Computed Design of a Two-Helix Minibinder against a Phasin Family Protein

The target was a phasin family protein from the Rhizobium/Agrobacterium group, and the sequence used may be only one domain of it. Phasins are best known as proteins that coat the storage polyester granules of bacteria. The binder was a minibinder of 64 residues, with two helices that contact the target.

Target sequence: MDDFDISLYGCWPLPALSFACDRHGLTLSDGLEIKAADLTALSDHYAGLLNELTREMSAQFEQFRLLREGAAALMEGGDEAAAKLARADLKAATEAMSVIVRTLEKIDALQRQLVRDREAEEERAGEAETLDVAQARLLALVETQAEAKAALLFERWKAESLAATGPPGATSEQPIQTTA

Starting binder sequence: MDEKEYEKTRKKVGAAAGMLPLIRYFIDAIDKAISGGNPPEAIEIILSAQRILREMLQYMEDEE

The two are predicted to dock like this:
Amino acid sequence: MDDFDISLYGCWPLPALSFACDRHGLTLSDGLEIKAADLTALSDHYAGLLNELTREMSAQFEQFRLLREGAAALMEGGDEAAAKLARADLKAATEAMSVIVRTLEKIDALQRQLVRDREAEEERAGEAETLDVAQARLLALVETQAEAKAALLFERWKAESLAATGPPGATSEQPIQTTA
Amino acid sequence: MDEKEYEKTRKKVGAAAGMLPLIRYFIDAIDKAISGGNPPEAIEIILSAQRILREMLQYMEDEE
């Protein structure tokens, strides 16, 4: 006799699905294409899945609602055998609709969290870009000052070399600028 | 609703009734993986659950 409620139905995992989920070899051979992957693409696929689940759960809710209406009508028909079977269907439809509502509430909460996570990421990325621009500007200033100091030291070195050695003559090697 | 429409509706929802607990289970698995703060394994759990859920969604649409 099955004593489990609907949430235990088919237990997580069915044996085959469990082995696929738990065994890296089976799951990884099919799902290895993107592991350390583009987190943006993963987030987009997740959002799409949540939208599809919402659509399907809503459609199934309507079908269970129609079943419950039909069962209620059969219970009013006066045939006791038909009413007993309809009562079971009405109970099953009511339970399924309750599960669907809770599932839709969970999906909605996950969708809201996904939106908040995306907004937080966009804010961080904008802040990081602003800091990167400021850092690049600061580094450019430092390099400009370093080049200015290096030029000053080079000119001083040139002047000291010319003055200290006097005219060492033309034996210094050719000016380097035309080595081509 | 007459008996033929009632039985057609009952047949339509039969596959869905069997899959509702599994759909909820995999949604909970994704939620736990995200909330658990274990990023490398959480990504693999999320990808596996998404693949299984998409297969179940396709099955329900194809059979119904």
């Amino acid at each position: 006799m099955d004593d489990f409620d609907i949430s235990l139905y088919g237990c997580w995992p069915l044996p085959a699905l469990s082995f696929a989920c738990d065994r890296h070899g089976l799951t990884l051979s099919d799902g290895l294409e993107i592991k350390a992957a583009d987190l943006t693409a993963l987030s987009d696929h997740y959002a799409g899945l949540l939208n599809e689940l919402t659509r399907e759960m809503s459609a199934q809710f309507e079908q269970f609602r129609l079943l419950r209406e039909g069962a209620a009508a059969l219970m009013e028909g006066g045939d006791e055998a038909a009413a007993k079977l309809a009562r079971a269907d009405l109970k099953a439809a009511t339970e399924a609709m309750s599960v669907i509502v809770r599932t839709l509430e969970k999906i909605d909460a996950l969708q809201r969290q996904l939106v908040r996570d995306r907004e937080a990421e966009e804010e961080r990325a904008g802040e990081a870009e602003t800091l990167d621009v400021a850092q690049a500007r600061l580094l450019a200033l430092v390099e400009t000052q370093a080049e200015a100091k290096a030029a000053l030291l080079f000119e001083r070195w040139k002047a000291e070399s010319l003055a200290a050695t006097g005219p060492p003559g033309a034996t210094s090697e050719q000016p380097i600028q035309t080595t081509a | 609703m007459d008996e033929k429409e009632y039985e057609k509706t009952r047949k339509k929802v039969g596959a869905a009734a069997g899959m509702l607990p599994l759909i909820r289970y995999f949604i909970d698995a994704i939620d736990k993986a995200i909330s658990g703060g274990n990023p490398p394994e959480a990504i693999e759990i999320i990808l596996s659950a998404q693949r299984i859920l998409r297969e179940m969604l396709q099955y329900m649409e194809d059979e119904e």

The structures here were modelled and the verdicts on binding were calculated; nothing was measured at the bench, so whether any of these designs really binds is unknown.

The site lies on helices of the target. Much of it is greasy, with leucines such as Leu49, Leu53 and Leu67 beside the aromatic residues Tyr46 and Phe64. Charged residues are set among them: Glu52, Glu56 and Asp89 are negative, while Arg102 and Lys106 are positive. Each variant below was compared with the parent sequence, meaning the best design up to that point, and the starting binder was the first parent.

The first variant combined valine 13 to isoleucine, in helix 1, with glutamate 61 to arginine, near the end of helix 2. It came out far behind the parent sequence in the prediction, so neither substitution was kept. In the parent, Val13 touched target residues Gln63 and Phe64, while Glu61 sat close to target Glu56, a residue of like charge. Arginine should have suited Glu56 better on charge alone, so the contacts do not explain the drop, and the new side chains could not be placed reliably.

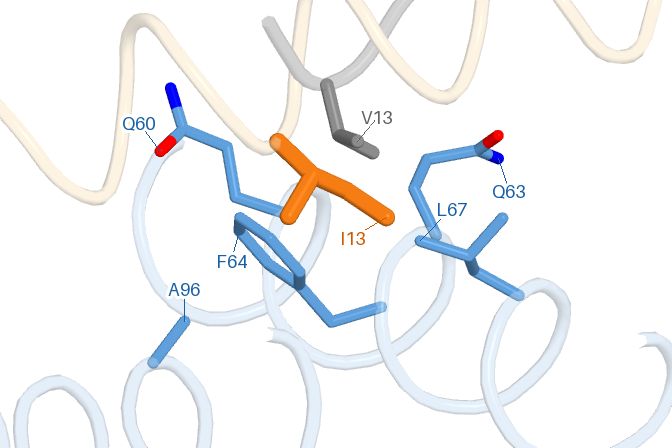
Valine 13 to isoleucine, with the old side chain in gray, the new one in orange and target residues Gln60, Gln63, Phe64, Leu67 and Ala96 in blue, the variant being laid onto the parent's pose. Dashes in these pictures mark polar contacts in a single prediction; the text follows the consensus of the predictions, so the two can differ.

The second variant carried alanine 16 to histidine and tyrosine 25 to glycine, both in helix 1. It was expected to be a weaker binder, and the parent sequence stayed as it was. Ala16 had rested against target Gln60, whereas Tyr25 had no steady partner on the target. Histidine is much bulkier than alanine, which may have been hard to fit beside Gln60, but the model gave no trustworthy position for it, and the pair was never separated.

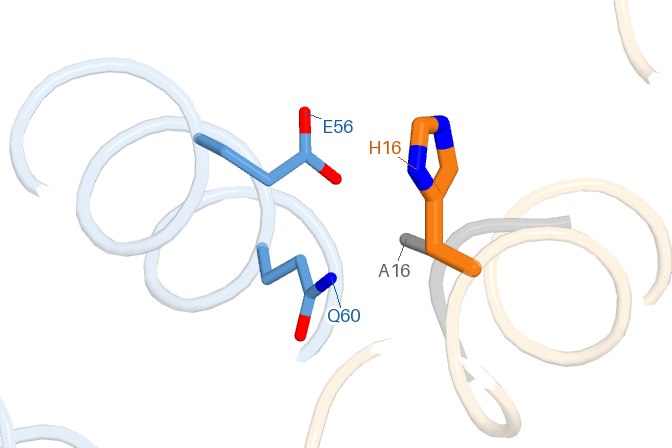
Alanine 16 to histidine, shown with target residues Glu56 and Gln60.

Next came proline 21 to aspartate together with aspartate 31 to phenylalanine, again in helix 1. The calculation disfavored this variant, and the parent sequence was retained. Asp31 had formed a salt bridge with target Lys106 and also touched target Leu110, while Pro21 had no lasting contact. Phenylalanine carries no charge to offer Lys106, a likely part of the loss, though the variant's own contacts were too uncertain to confirm it.

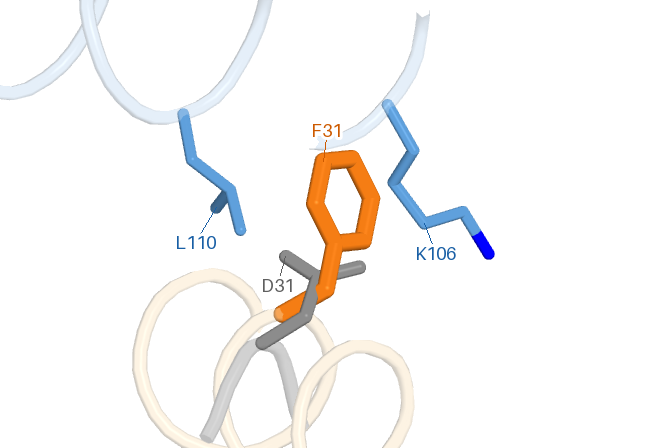
Aspartate 31 to phenylalanine, shown with target residues Lys106 and Leu110.

The following variant paired threonine 9 to methionine with lysine 12 to serine, near the start of helix 1. Predicted affinity decreased, and neither substitution was carried forward. Here the new contacts could be read. Met9 kept the parent's contact with target Leu67 and added Leu66, and Ser12 gained a hydrogen bond to target Gln63, which Lys12 had only grazed. The binder also shifted: Glu55 gained a salt bridge with target Arg23, while Arg10 lost its contact with Leu67. These changes look favorable on balance, so the contacts leave the result unexplained.

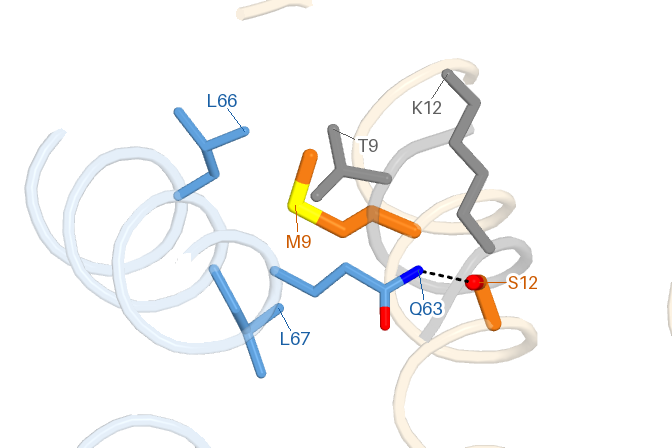
Threonine 9 to methionine and lysine 12 to serine, shown with target residues Gln63, Leu66 and Leu67.

Tyrosine 6 to leucine was then tried with proline 21 to valine, both in helix 1. This variant was predicted to impair binding, and the parent sequence went on unchanged. Tyr6 had lain against target residues Leu67, Gly70, Ala71 and Leu74 and had made a hydrogen bond to target Asp89. Leucine could still offer a greasy surface, but its side chain cannot form that hydrogen bond, which may be why the variant suffered. Pro21 had no steady contact to lose.

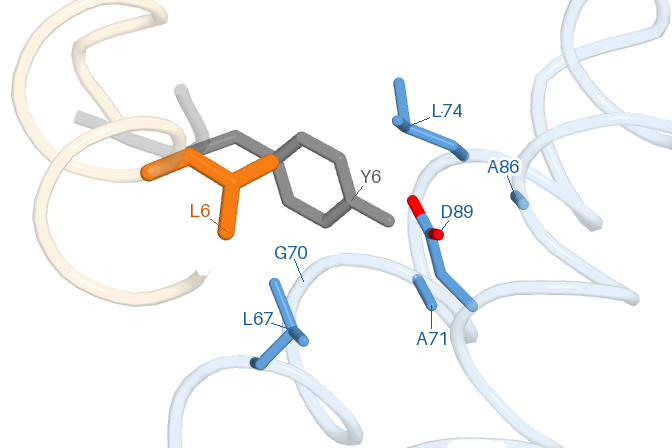
Tyrosine 6 to leucine, laid onto the parent's pose and shown with target residues Leu67, Gly70, Ala71, Leu74, Ala86 and Asp89.

Another helix 1 variant held arginine 10 to tyrosine and alanine 29 to glutamate. By a large margin, it was expected to be a weaker binder than the parent sequence, which was kept. Arg10 had paired its positive charge with target Asp89 while also touching target Leu67. Tyrosine is neutral, so the likely cost was that salt bridge. Ala29 had no steady contact with the target, and neither replacement could be placed with confidence.

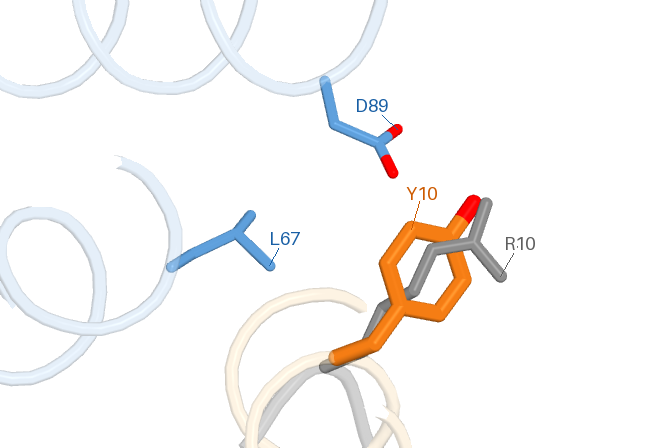
Arginine 10 to tyrosine, shown with target residues Leu67 and Asp89.

Lysine 12 to phenylalanine, in helix 1, was joined with leucine 53 to glutamate, in helix 2. The calculation strongly disfavored the pair, and the parent sequence remained in place. Leu53 had rested on target Leu49 and Leu53, a greasy pair that offers nothing to balance a negative charge, so glutamate was probably a poor match there. Lys12 had made only slight contact with target Gln63. The separate effect of phenylalanine 12 cannot be known from this variant.

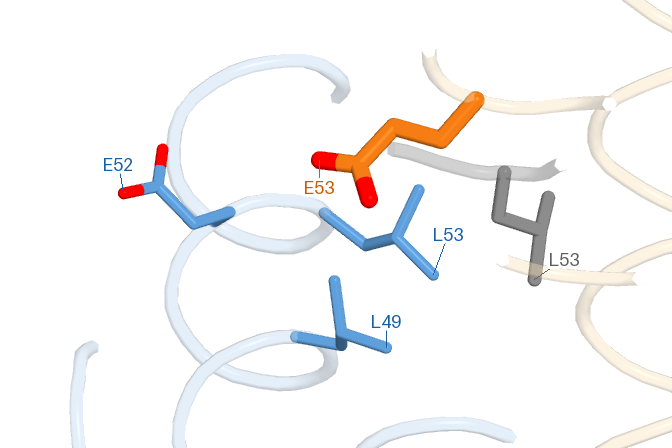
Leucine 53 to glutamate, shown with target residues Leu49, Glu52 and Leu53.

The next variant placed two acids at once: tyrosine 6 to glutamate in helix 1 and leucine 57 to aspartate in helix 2. It fell far behind in the prediction, and both changes were dropped. Tyr6 had bonded to target Asp89, and Leu57 had touched target Glu56. Each substitution therefore set a negative charge near a negative target residue, and repulsion is a plausible reason for the loss, although the modelled contacts were too unsure to show it.

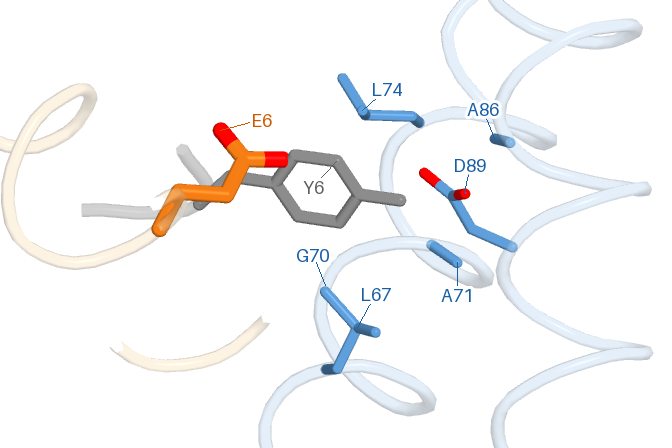
Tyrosine 6 to glutamate, laid onto the parent's pose and shown with target residues Leu67, Gly70, Ala71, Leu74, Ala86 and Asp89.

Arginine 24 to aspartate, in helix 1, was tested with leucine 57 to arginine, in helix 2. This variant came out ahead in the prediction, and both substitutions passed into the new parent sequence. Arg24 had touched target Val99 and Thr103 but also sat near Arg102, a like charge. Asp24 made only light contact with Thr103 and Lys106, while Arg57 formed a salt bridge with target Glu56. The binder shifted, and its Asp28 gained a salt bridge with Lys106 as Asp31 lost its contact there. Better matching of charges probably helped, but the two substitutions were not tested apart.

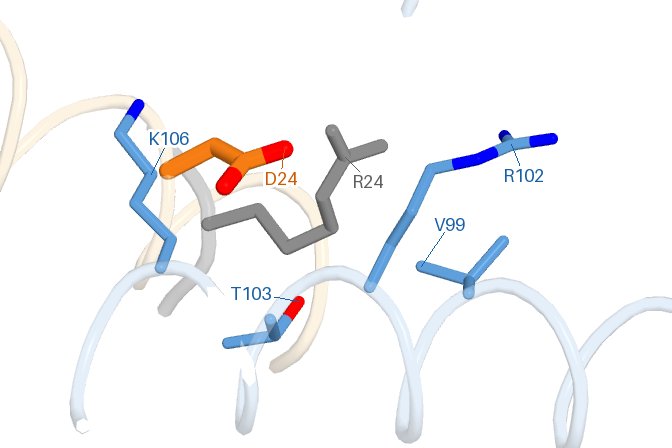
Arginine 24 to aspartate, shown with target residues Val99, Arg102, Thr103 and Lys106.

From this new parent, a variant was built with arginine 10 to asparagine and isoleucine 27 to glutamine, both in helix 1. Predicted affinity decreased by a wide margin, and the parent sequence was kept. Asparagine is polar but uncharged, so, like tyrosine before it, it could not replace the salt bridge from Arg10 to target Asp89. Ile27 had touched target Lys106. The new contacts were not dependable, and the share of each substitution is unknown.

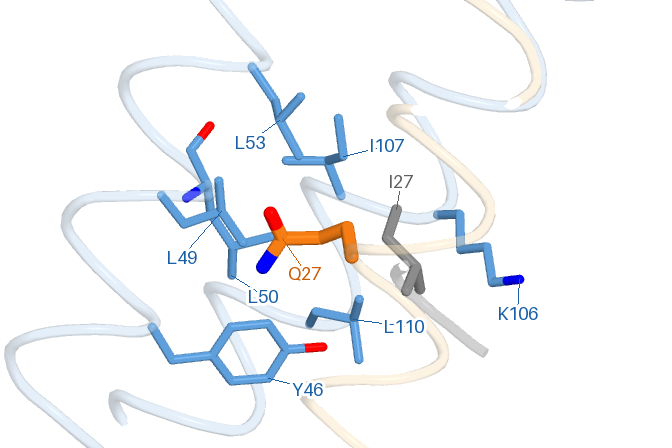
Isoleucine 27 to glutamine, laid onto the parent's pose and shown with target residues Tyr46, Leu49, Leu50, Leu53, Lys106, Ile107 and Leu110.

Tyrosine 6 to glutamate was then tried again, now with glutamate 44 to glutamine in helix 2. The variant was predicted to impair binding severely, and the parent sequence was left alone. Glu44 had made only faint contact with target Arg23 and Leu26. At position 6, the acid again took the place of a tyrosine bonded to target Asp89, so a clash of like charges remains a reasonable inference.

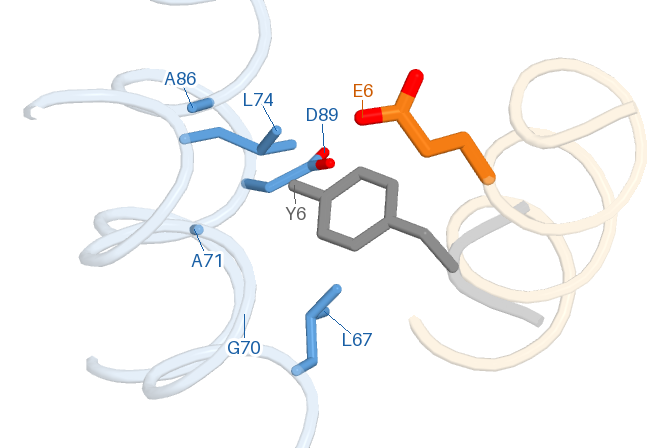
Tyrosine 6 to glutamate, shown with target residues Leu67, Gly70, Ala71, Leu74, Ala86 and Asp89.

The variant after that changed isoleucine 30 to glutamate in helix 1 and isoleucine 43 to phenylalanine in helix 2. The calculation put it far behind the parent sequence, and neither change was adopted. Glu30 still touched target Tyr46, as Ile30 had, but it brought a charge to an aromatic surface that a greasy side chain would be expected to suit better. Phe43 held on to target Leu42 while losing Ala41 and His45. The binder also shifted, so the damage cannot be assigned to one position.

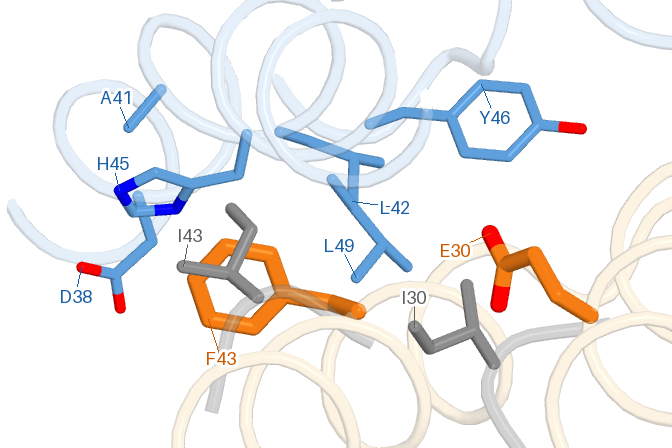
Isoleucine 43 to phenylalanine and isoleucine 30 to glutamate, shown with target residues Asp38, Ala41, Leu42, His45, Tyr46 and Leu49.

Isoleucine 46 to leucine and glutamine 50 to leucine came next, side by side in helix 2. Binding was predicted to improve, and both leucines entered the parent sequence. Leu46 kept target Tyr46 and Leu49, gained Leu50 and Leu53, and gave up His45. Leu50 kept target Leu49 and added Glu52 and Leu53. Greasy side chains facing a leucine-rich patch probably account for the gain, though the binder moved as well and the two substitutions were not separated.

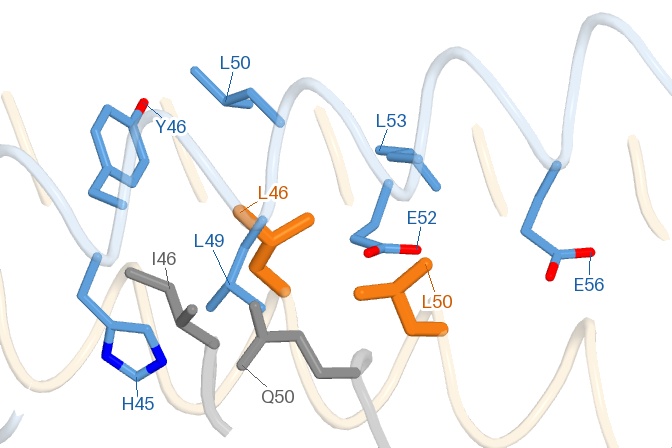
Isoleucine 46 to leucine and glutamine 50 to leucine, shown with target residues His45, Tyr46, Leu49, Leu50, Glu52, Leu53 and Glu56.

Valine 13 to isoleucine returned, this time with aspartate 24 to phenylalanine, both in helix 1. The variant was expected to be a weaker binder, so the parent sequence stood. Asp24 had by now formed a salt bridge with target Lys106. Phe24 touched Lys106 and Arg102 but had no charge to pair with either, a likely reason for the loss. Ile13 kept target Gln63 and Phe64 and gained Leu67, so its contacts show no fault.

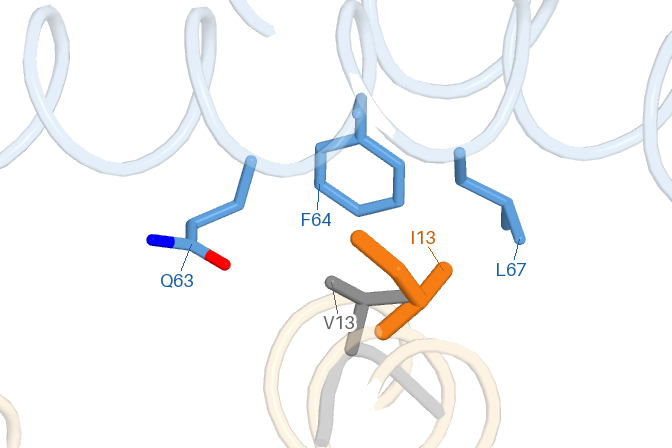
Valine 13 to isoleucine, shown with target residues Gln63, Phe64 and Leu67.

Leucine 20 to isoleucine, in helix 1, was combined with arginine 57 to valine, in helix 2. It came out far behind in the prediction, and the parent sequence was preserved. Val57 only skimmed target Glu56, where Arg57 had made a salt bridge, and losing that charge pair probably hurt. Ile20 exchanged target Ala96 for Phe64 and Val99 while keeping Ile100, which does not look harmful. The binder's Leu46 also lost target Leu50 and Leu53 as the pose moved.

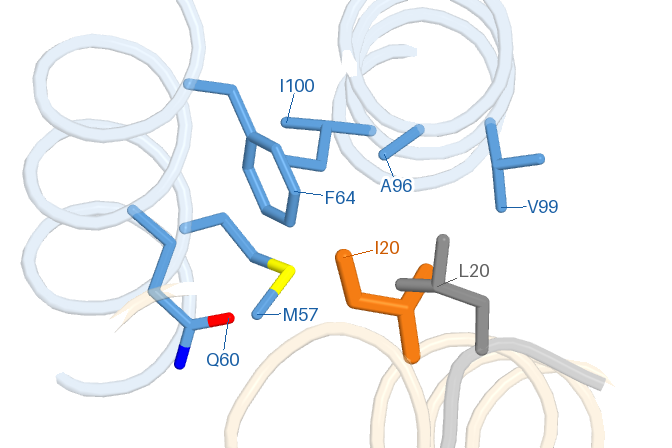
Leucine 20 to isoleucine, shown with target residues Met57, Gln60, Phe64, Ala96, Val99 and Ile100.

A further variant took valine 13 to threonine in helix 1 and arginine 54 to methionine in helix 2. The calculation disfavored it heavily, and neither substitution was kept. Arg54 had formed salt bridges with target Glu52 and Glu56. Met54 still touched Glu52, and Leu53 too, but a neutral side chain cannot pair with the acids, which may explain much of the drop. Thr13 kept the contacts of Val13 and added target Leu67. The binder shifted, and its Leu46 lost Tyr46 and Leu49.

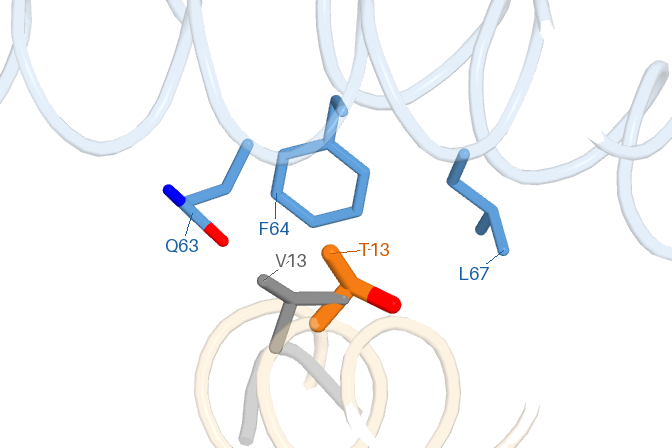
Valine 13 to threonine, with the old binder laid onto the new pose, shown with target residues Gln63, Phe64 and Leu67.

The last variant joined alanine 17 to glutamine, in helix 1, with methionine 60 to glutamine, near the end of helix 2. It was favored by the calculation over the parent sequence, and both substitutions were accepted. Gln17 kept the contact that Ala17 had made with target Phe64. The binder's Gln60 formed a hydrogen bond to the target's own Gln60, which Met60 had only brushed. A polar side chain meeting a polar partner is a plausible source of the gain, but the two changes were made together.

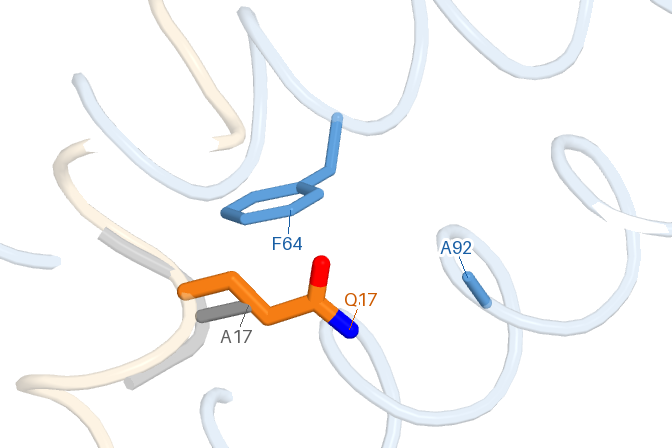
Alanine 17 to glutamine, shown with target residues Phe64 and Ala92.

This last variant was the best design overall, and it was predicted to bind far more strongly than the starting binder. It differed from the start by six substitutions: alanine 17 to glutamine, arginine 24 to aspartate, isoleucine 46 to leucine, glutamine 50 to leucine, leucine 57 to arginine and methionine 60 to glutamine.

Final binder sequence: MDEKEYEKTRKKVGAAQGMLPLIDYFIDAIDKAISGGNPPEAIEILLSALRILREMRQYQEDEE

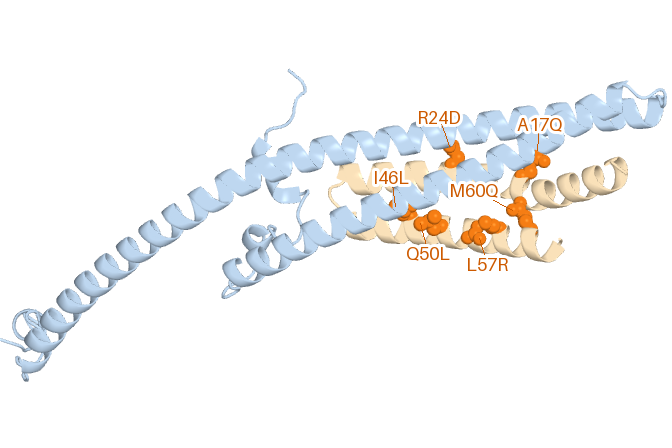
The whole final complex, with the target in pale blue, the binder in pale orange and the side chains that differ from the start as orange spheres.

Taken together, the predictions favor a binder that matches both the greasy and the charged parts of this site. At the start of helix 1, they favor tyrosine at position 6, against target Leu67 to Leu74 and Asp89, and arginine at position 10, paired with Asp89. Leucine and glutamate at position 6, and tyrosine and asparagine at position 10, all came in losing variants, though always beside a second change. Farther along the helix, aspartates at positions 24 and 28 face target Lys106, and isoleucine 30 lies against Tyr46 and Leu110.

In helix 2, the predictions favor greasy side chains at positions 43, 46, 50 and 53, over the target patch that runs from Leu42 to Met57. Beyond it, arginine at position 57 suits target Glu56, where both aspartate and valine appeared in losing variants, and glutamine at position 60 can bond to target Gln60.

What the predictions advise against is an acid near Asp89 or Glu56, a charge set against the leucines or Tyr46, and the loss of a salt bridge for a neutral side chain. Position 13 is less clear: isoleucine and threonine made sound contacts there, yet every variant carrying them lost, each time with another substitution alongside. Because every variant held two changes, these lessons are best read as strong hints about the pattern of the site, and less as proof about any single residue.